The target is a post-transcriptional regulator from Bacillales. The site in question is a mostly helical surface, where a hydrophobic patch is bordered by polar and charged side chains.

Target sequence: MAKMNHPYESYYVKVRPFLKSKREEFQMVGLNAVTEEDIWGTLTKNKWKRPQDNIHLHELVADIVTFSSNQFMTFQMVEAYKSPSLFEPLSEEELKELLKE

Starting design, a 93-residue minibinder: SREGMTPEEKQAADDLADAKKLEALGKKLDAKSQAEIAKIRRNTPPGDPDALRKVATTERQLKRDMLAILEFRLELVPPSMKPGVIAAIKAVQ

Folding the sequences together gives this model.
Amino acid sequence: MAKMNHPYESYYVKVRPFLKSKREEFQMVGLNAVTEEDIWGTLTKNKWKRPQDNIHLHELVADIVTFSSNQFMTFQMVEAYKSPSLFEPLSEEELKELLKE
Amino acid sequence: SREGMTPEEKQAADDLADAKKLEALGKKLDAKSQAEIAKIRRNTPPGDPDALRKVATTERQLKRDMLAILEFRLELVPPSMKPGVIAAIKAVQ
Repeated sequence: MAKMNHPYESYYVKVRPFLKSKREEFQMVGLNAVTEEDIWGTLTKNKWKRPQDNIHLHELVADIVTFSSNQFMTFQMVEAYKSPSLFEPLSEEELKELLKE
Repeated sequence: SREGMTPEEKQAADDLADAKKLEALGKKLDAKSQAEIAKIRRNTPPGDPDALRKVATTERQLKRDMLAILEFRLELVPPSMKPGVIAAIKAVQ
């Protein structure tokens, strides 16, 4: 997945230790393929979809530390509906066929 | 409010405020983890293997999160407070 510049990207290096801890937490509950970049990307696209101009580091840390595997899986399912990477993009005709039923 | 502070004094005050918020977060995480452990123990027989595994997982998550919080606090607190943070890091390890 191509990474877009996000307003919080300058904090990434500083908060990476918390992303490492979160990745290890997810691995312990069976999400073995999840990377630090997957967690970061999921947060930027969902939790931080509308970033604050004056965000503090402690707020970013709090968001990462409290981010649950259930929230991650929920956001991944939402992202899959928007951009299904496992399937070819649906044509307009295919989408109309799905929505008829 | 902040008028009269040098840029260095403003940065140190902001850093210390962030460190205090991180400390509060650590206390909340500790309380949440202990409540979760207590809930597991109330709801399962002593020695249940699944419950033991869940408690160990909760304790490992808390340790990792607390160490990460403490290391960031170490960078944010003034030199006079660093020995206390170092002692807390050793206590968690």

At the start, the binder's helix 1 lies against target His58, Val61, Ala62 and Val65, while helix 2 runs along the stretch from target Lys14 to Met28, covering Phe18. All structures and outcomes here are computed predictions, with no experimental test behind them. Each step edits the working design, meaning the best one so far, and is compared with it.

## Step 1: L22E/R60Q

What L22E/R60Q produces is much weaker predicted binding. Binder Leu22, on helix 1, normally rests against target His58 and Val61, while Arg60 on helix 2 has no steady partner. The variant cannot be placed reliably on the target. Burying a charge at position 22 is the likelier cause, though the edits are not separated.

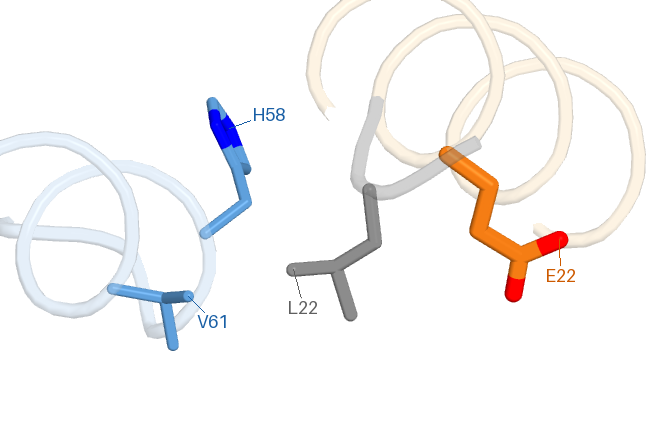
L22E laid onto the earlier pose beside target His58 and Val61, with the old side chain gray, the new one orange and target residues blue. Only one of the repeated predictions is pictured each time, with dashes for its possible hydrogen bonds; the text goes by what most predictions agree on, which may be fewer bonds.

## Step 2: R64K

With R64K, the binder's predicted affinity falls sharply. Arg64 on helix 2 touches target Ser21 and forms a salt bridge with target Glu24; with lysine, no convincing complex forms. The charge is unchanged, so arginine's reach and broad hydrogen-bonding head probably matter.

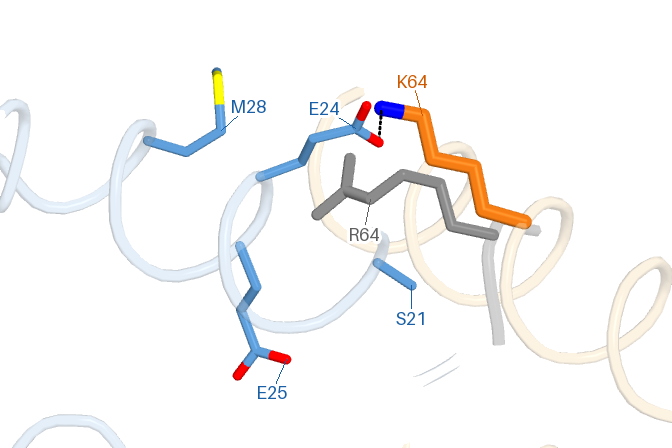
R64K with target Ser21, Glu24, Glu25 and Met28.

## Step 3: L29F/F72I

In this model, L29F/F72I appears to leave the binder better at binding the target. Phe29 on helix 1 meets target Val65, as leucine does. Ile72 on helix 2 keeps target Phe18 and Leu57 but gives up Lys14. Elsewhere, binder Gln61 moves from target Glu25 to hydrogen-bond with the Ser21 backbone, and binder Arg64 picks up target Pro17. A smaller residue at 72 may let helix 2 settle, but neither edit can take sole credit. Both enter the working design.

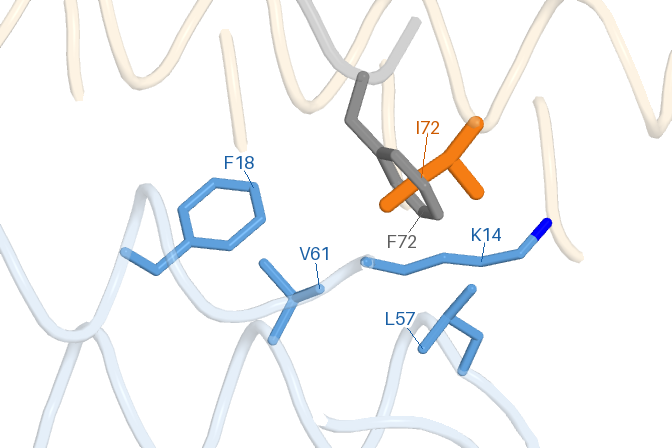
F72I with target Lys14, Phe18, Leu57 and Val61.

## Step 4: I69Y

The prediction for I69Y: it makes the binder bind far worse. Ile69 on helix 2 sits against target Phe18, and the tyrosine variant has no dependable docking position. A long, rigid ring with a polar tip may not fit where the compact isoleucine does.

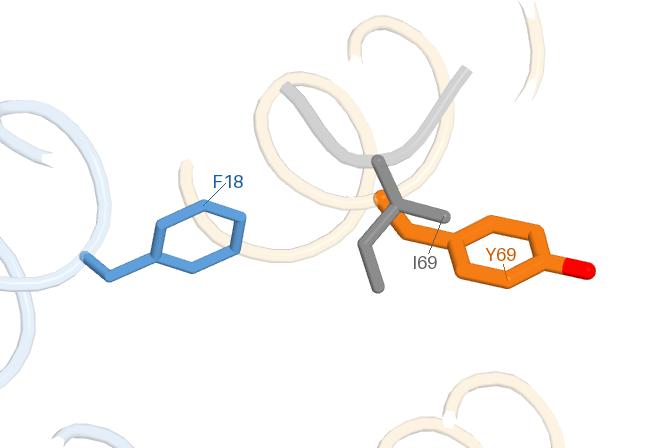
I69Y overlaid on the earlier pose, next to target Phe18.

## Step 5: A68S

What A68S yields is weaker modelled binding. On helix 2, serine touches target Pro17 and Phe18 just as alanine does, but its hydroxyl is plausibly a poor match for those nonpolar rings. Over on helix 1, binder Asp18 also loses its hydrogen bond to target His56 and its packing with His56 and His58.

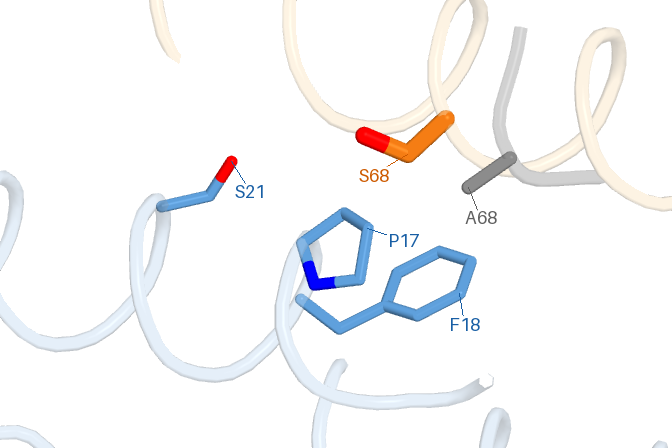
A68S with target Pro17, Phe18 and Ser21.

## Step 6: D18L/E75Q

The binder is modified through D18L/E75Q, and its computed affinity drops steeply. In the working design, binder Asp18 hydrogen-bonds to target His56 and touches His58, while Glu75 on helix 2 forms a salt bridge with target Lys14. With both charges removed, the model finds no trustworthy arrangement. Either loss could be responsible.

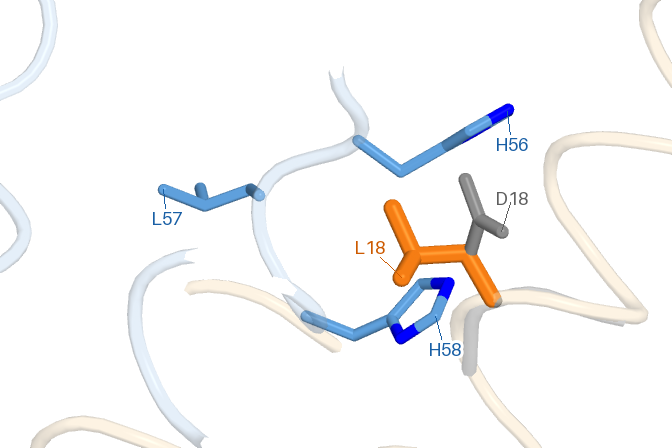
D18L superimposed on the earlier pose, with target His56, Leu57 and His58.

## Step 7: D18T

D18T appears, in this model, to leave the binder much worse at binding. Binder Glu75 is intact this time, yet the complex is again uncertain. Threonine is polar, but it is also branched and neutral, so it presumably cannot stand in for a carboxylate beside target His56 and His58.

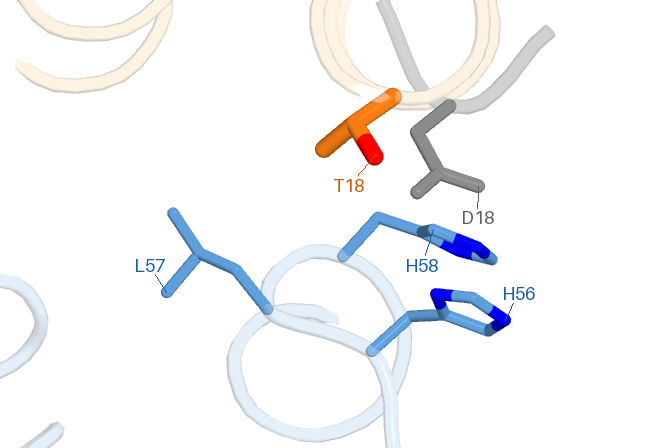
D18T with target His56, Leu57 and His58.

## Step 8: D18E/L22F

D18E/L22F is predicted to make the binder bind far worse. Locally it looks attractive: binder Glu18 trades the hydrogen bond to target His56 for bonds to His58 and the backbone of Leu57 and His58, and binder Phe22 adds target Leu57. However, the whole binder shifts. On helix 2, Arg60 loses a salt bridge with target Glu24, Gln61 its packing with target Ser21, and Arg64 its contact with target Pro17. Extra bulk on one helix may unseat the other.

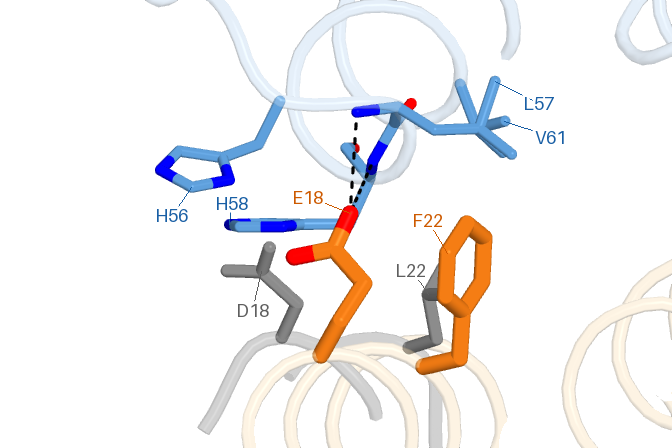
D18E/L22F with target His56, Leu57, His58 and Val61.

## Step 9: D65E

What D65E produces is tighter predicted binding. Like aspartate, Glu65 on helix 2 lies against target Phe18 and hydrogen-bonds to Ser21. The visible change is on helix 1, where binder Asp18 swaps its bond to target His56 for bonds to the backbone of Leu57 and His58, and binder Leu25 leaves target Ala62. The extra methylene may allow a more comfortable seating. Glu65 joins the working design.

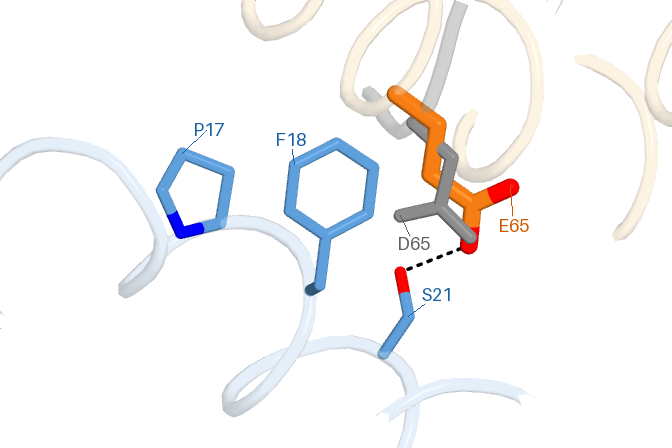
D65E with target Pro17, Phe18 and Ser21.

## Step 10: L22M/I72Y

After L22M/I72Y, expected affinity falls a long way. Binder Leu22 currently touches target Leu57, His58 and Val61, and binder Ile72 touches target Lys14 and Leu57. The variant has no well-defined bound position. Methionine is more flexible than leucine, and tyrosine adds bulk and a hydroxyl, so either could disturb the packing around target Leu57.

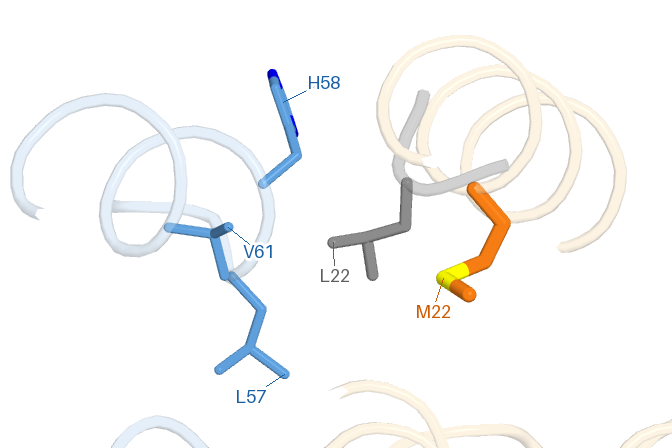
L22M laid onto the earlier pose, with target Leu57, His58 and Val61.

## Step 11: K21A/A87E

In this model, K21A/A87E leaves the binder about as good at binding as before. Position 21 on helix 1 touches target His58 as either lysine or alanine, which suggests that the charged tip contributes little. Position 87 on helix 3 has no lasting target contact in either form. The edits are not kept.

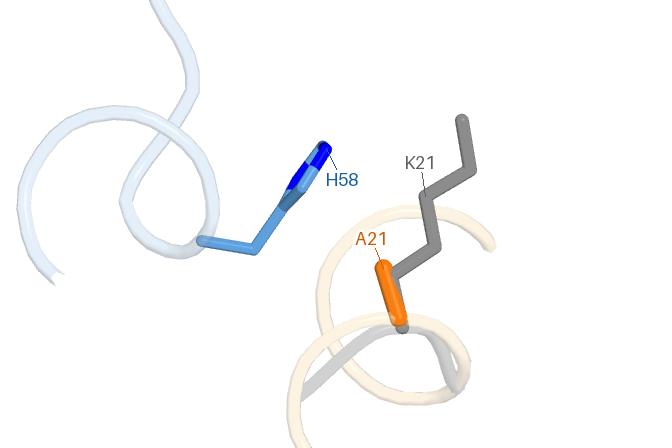
K21A beside target His58.

## Step 12: I72W

The computed verdict on I72W: much poorer binding. Binder Ile72 fits against target Lys14 and Leu57, whereas tryptophan leaves the binder without a credible placement. Phenylalanine and isoleucine both dock here, so the problem is probably size.

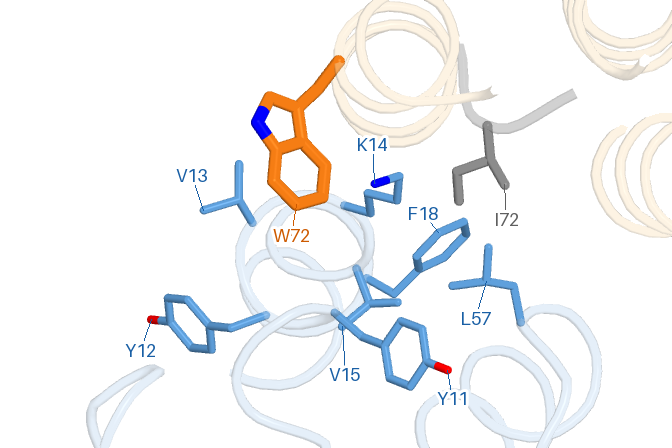
I72W overlaid on the earlier pose, with target residues including Lys14, Val15, Phe18 and Leu57.

## Step 13: K21R/R64I

What K21R/R64I brings is a large loss in predicted binding. Binder Arg21 still touches target His58. Binder Ile64 keeps arginine's packing with target Pro17 and Lys20, and even removes a positive charge near that lysine, but it forfeits the hydrogen bond to target Ser21 and the salt bridge with Glu24. Binder Asp18 loses some of its bonding too. Given step 2, position 64 is the main suspect.

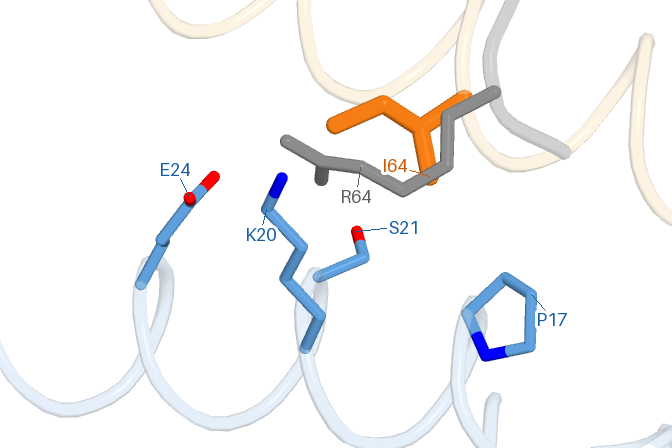
R64I with target Pro17, Lys20, Ser21 and Glu24.

## Step 14: L22M/I69Y

The binder takes on L22M/I69Y, and its modelled affinity plunges. Binder Leu22 normally covers target Leu57, His58 and Val61, and binder Ile69 meets target Phe18; with both replaced, no reliable complex emerges. I69Y has that effect alone in step 4, so this says little about methionine.

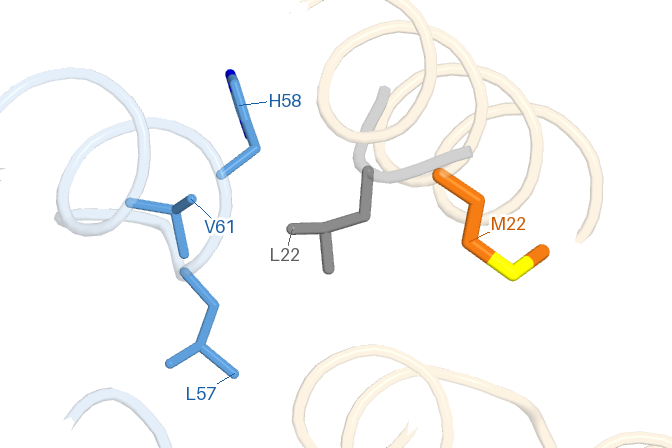
L22M superimposed on the earlier pose, near target Leu57, His58 and Val61.

## Step 15: R64Q/E65H

As modelled, R64Q/E65H leaves the binder far worse at binding. Binder His65 preserves the contact with target Phe18 and the hydrogen bond to Ser21. Binder Gln64 bonds to the backbone of target Pro17 but lacks arginine's links to Ser21 and Glu24, and helix 1 sheds some packing. The missing salt bridge is a plausible cause, although histidine may contribute.

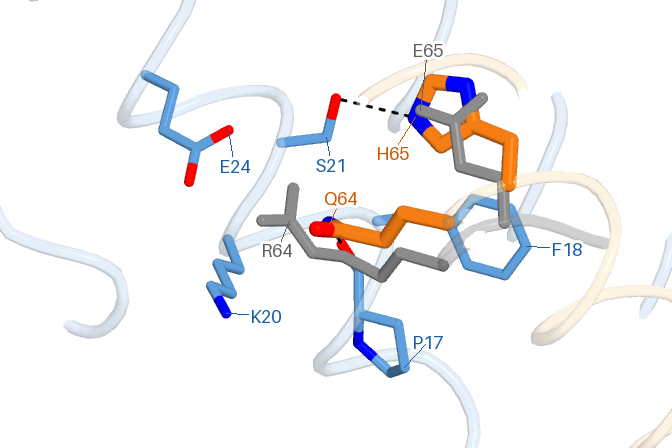
R64Q/E65H with target Pro17, Phe18, Lys20, Ser21 and Glu24.

## Step 16: E65S

E65S is expected to make the binder bind much more weakly. Binder Ser65 still touches target Phe18, but the hydrogen bond to target Ser21 is gone. Serine is probably too short for a gap that aspartate and glutamate both span. Binder Asp18 and Leu22 also lose their packing with target Leu57.

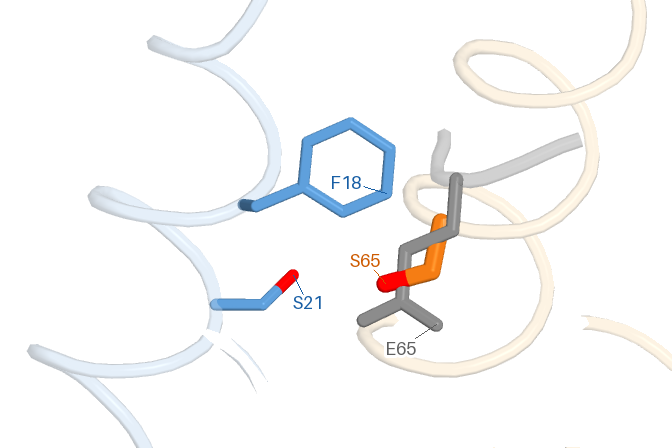
E65S with target Phe18 and Ser21.

## Step 17: F29L/Q61N

What F29L/Q61N gives is stronger computed binding. On helix 2, Gln61 hydrogen-bonds to target Glu24, whereas the shorter Asn61 nestles against target Ser21, with hydrogen bonding that involves the backbone of each. The restored binder Leu29 keeps target Val65 and releases Val61. Binder Leu25 gains target Ala62 and Val65 in place of His58, and binder Lys54 reaches target Met28. A closer fit at target Ser21 may explain the gain, but the edits are not tested apart. Both are carried forward.

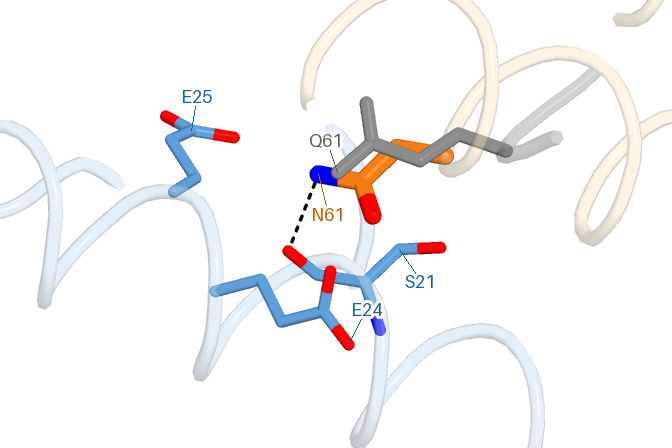
Q61N with target Ser21, Glu24 and Glu25.

## Step 18: E65L

With E65L, predicted affinity falls. Binder Leu65 touches target Phe18 and Ser21, as glutamate does in the working design. However, binder Asn61 loses its hydrogen bonding with target Ser21, and binder Lys54 leaves target Met28. Leucine seems to fill the space without supporting the polar contacts nearby.

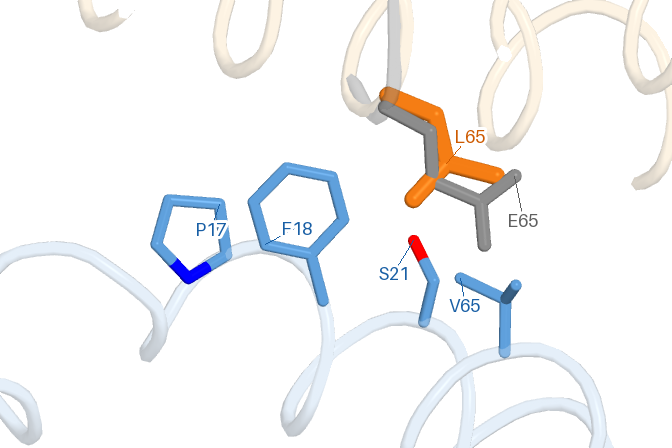
E65L with target Pro17, Phe18, Ser21 and Val65.

## Step 19: I69M/E75N

In this model, I69M/E75N appears to leave the binder much worse at binding. Binder Met69 retains the contact with target Phe18, but the short, neutral Asn75 loses glutamate's salt bridge with target Lys14. Binder Asp18 and Asn61 each lose some backbone hydrogen bonding as well. The salt bridge is the most visible loss, though a poorer fit of methionine cannot be excluded.

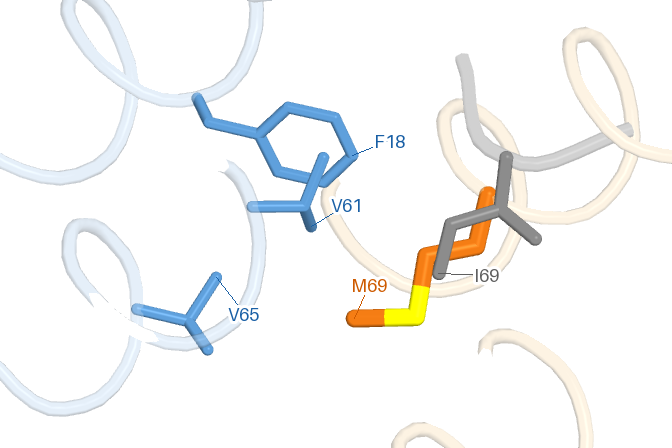
I69M with target Phe18, Val61 and Val65.

## The resulting design

The best design overall is the one from step 17, which is predicted to bind far better than the start. Its net edits are Q61N/D65E/F72I, all on helix 2.

Final sequence: SREGMTPEEKQAADDLADAKKLEALGKKLDAKSQAEIAKIRRNTPPGDPDALRKVATTERNLKREMLAILEIRLELVPPSMKPGVIAAIKAVQ

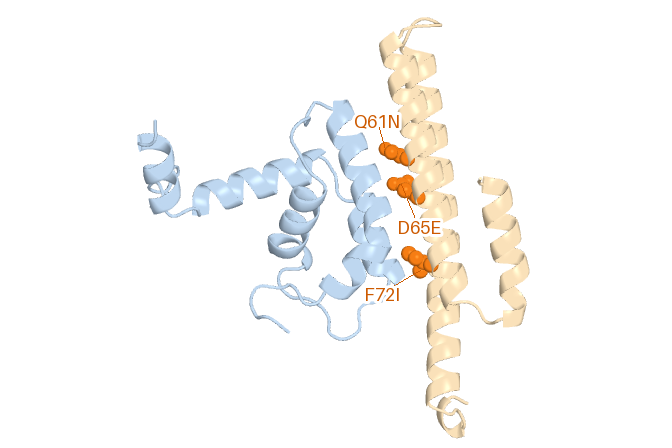
The whole final complex, with the target pale blue, the binder pale orange and side chains that differ from the start as orange spheres.

## What this target wants

The predictions favor compact nonpolar side chains in the middle of the interface. Binder Ala68, Ile69 and Ile72 cover target Pro17, Phe18 and Leu57, while binder Leu22, Leu25 and Leu29 follow the helix from target His58 to Val65.

Around that core, they favor polar residues of a particular length. Binder Asp18 bonds to the backbone of target Leu57 and His58, binder Arg64 links target Ser21 and Glu24, and binder Asn61 and Glu65 sit against target Ser21. Binder Glu75 pairs with target Lys14 and looks worth keeping, although the evidence for it, as for Leu22 and Asn61, comes from paired edits. Binder positions 21 and 87 appear more tolerant.

On the binder, the predictions argue against tyrosine at 69, tryptophan at 72, a hydroxyl at 68, serine or leucine at 65, and probably a charge at 22. They also discourage replacing Asp18 or Arg64: at position 64, even a swap that preserves the charge carries a large predicted cost.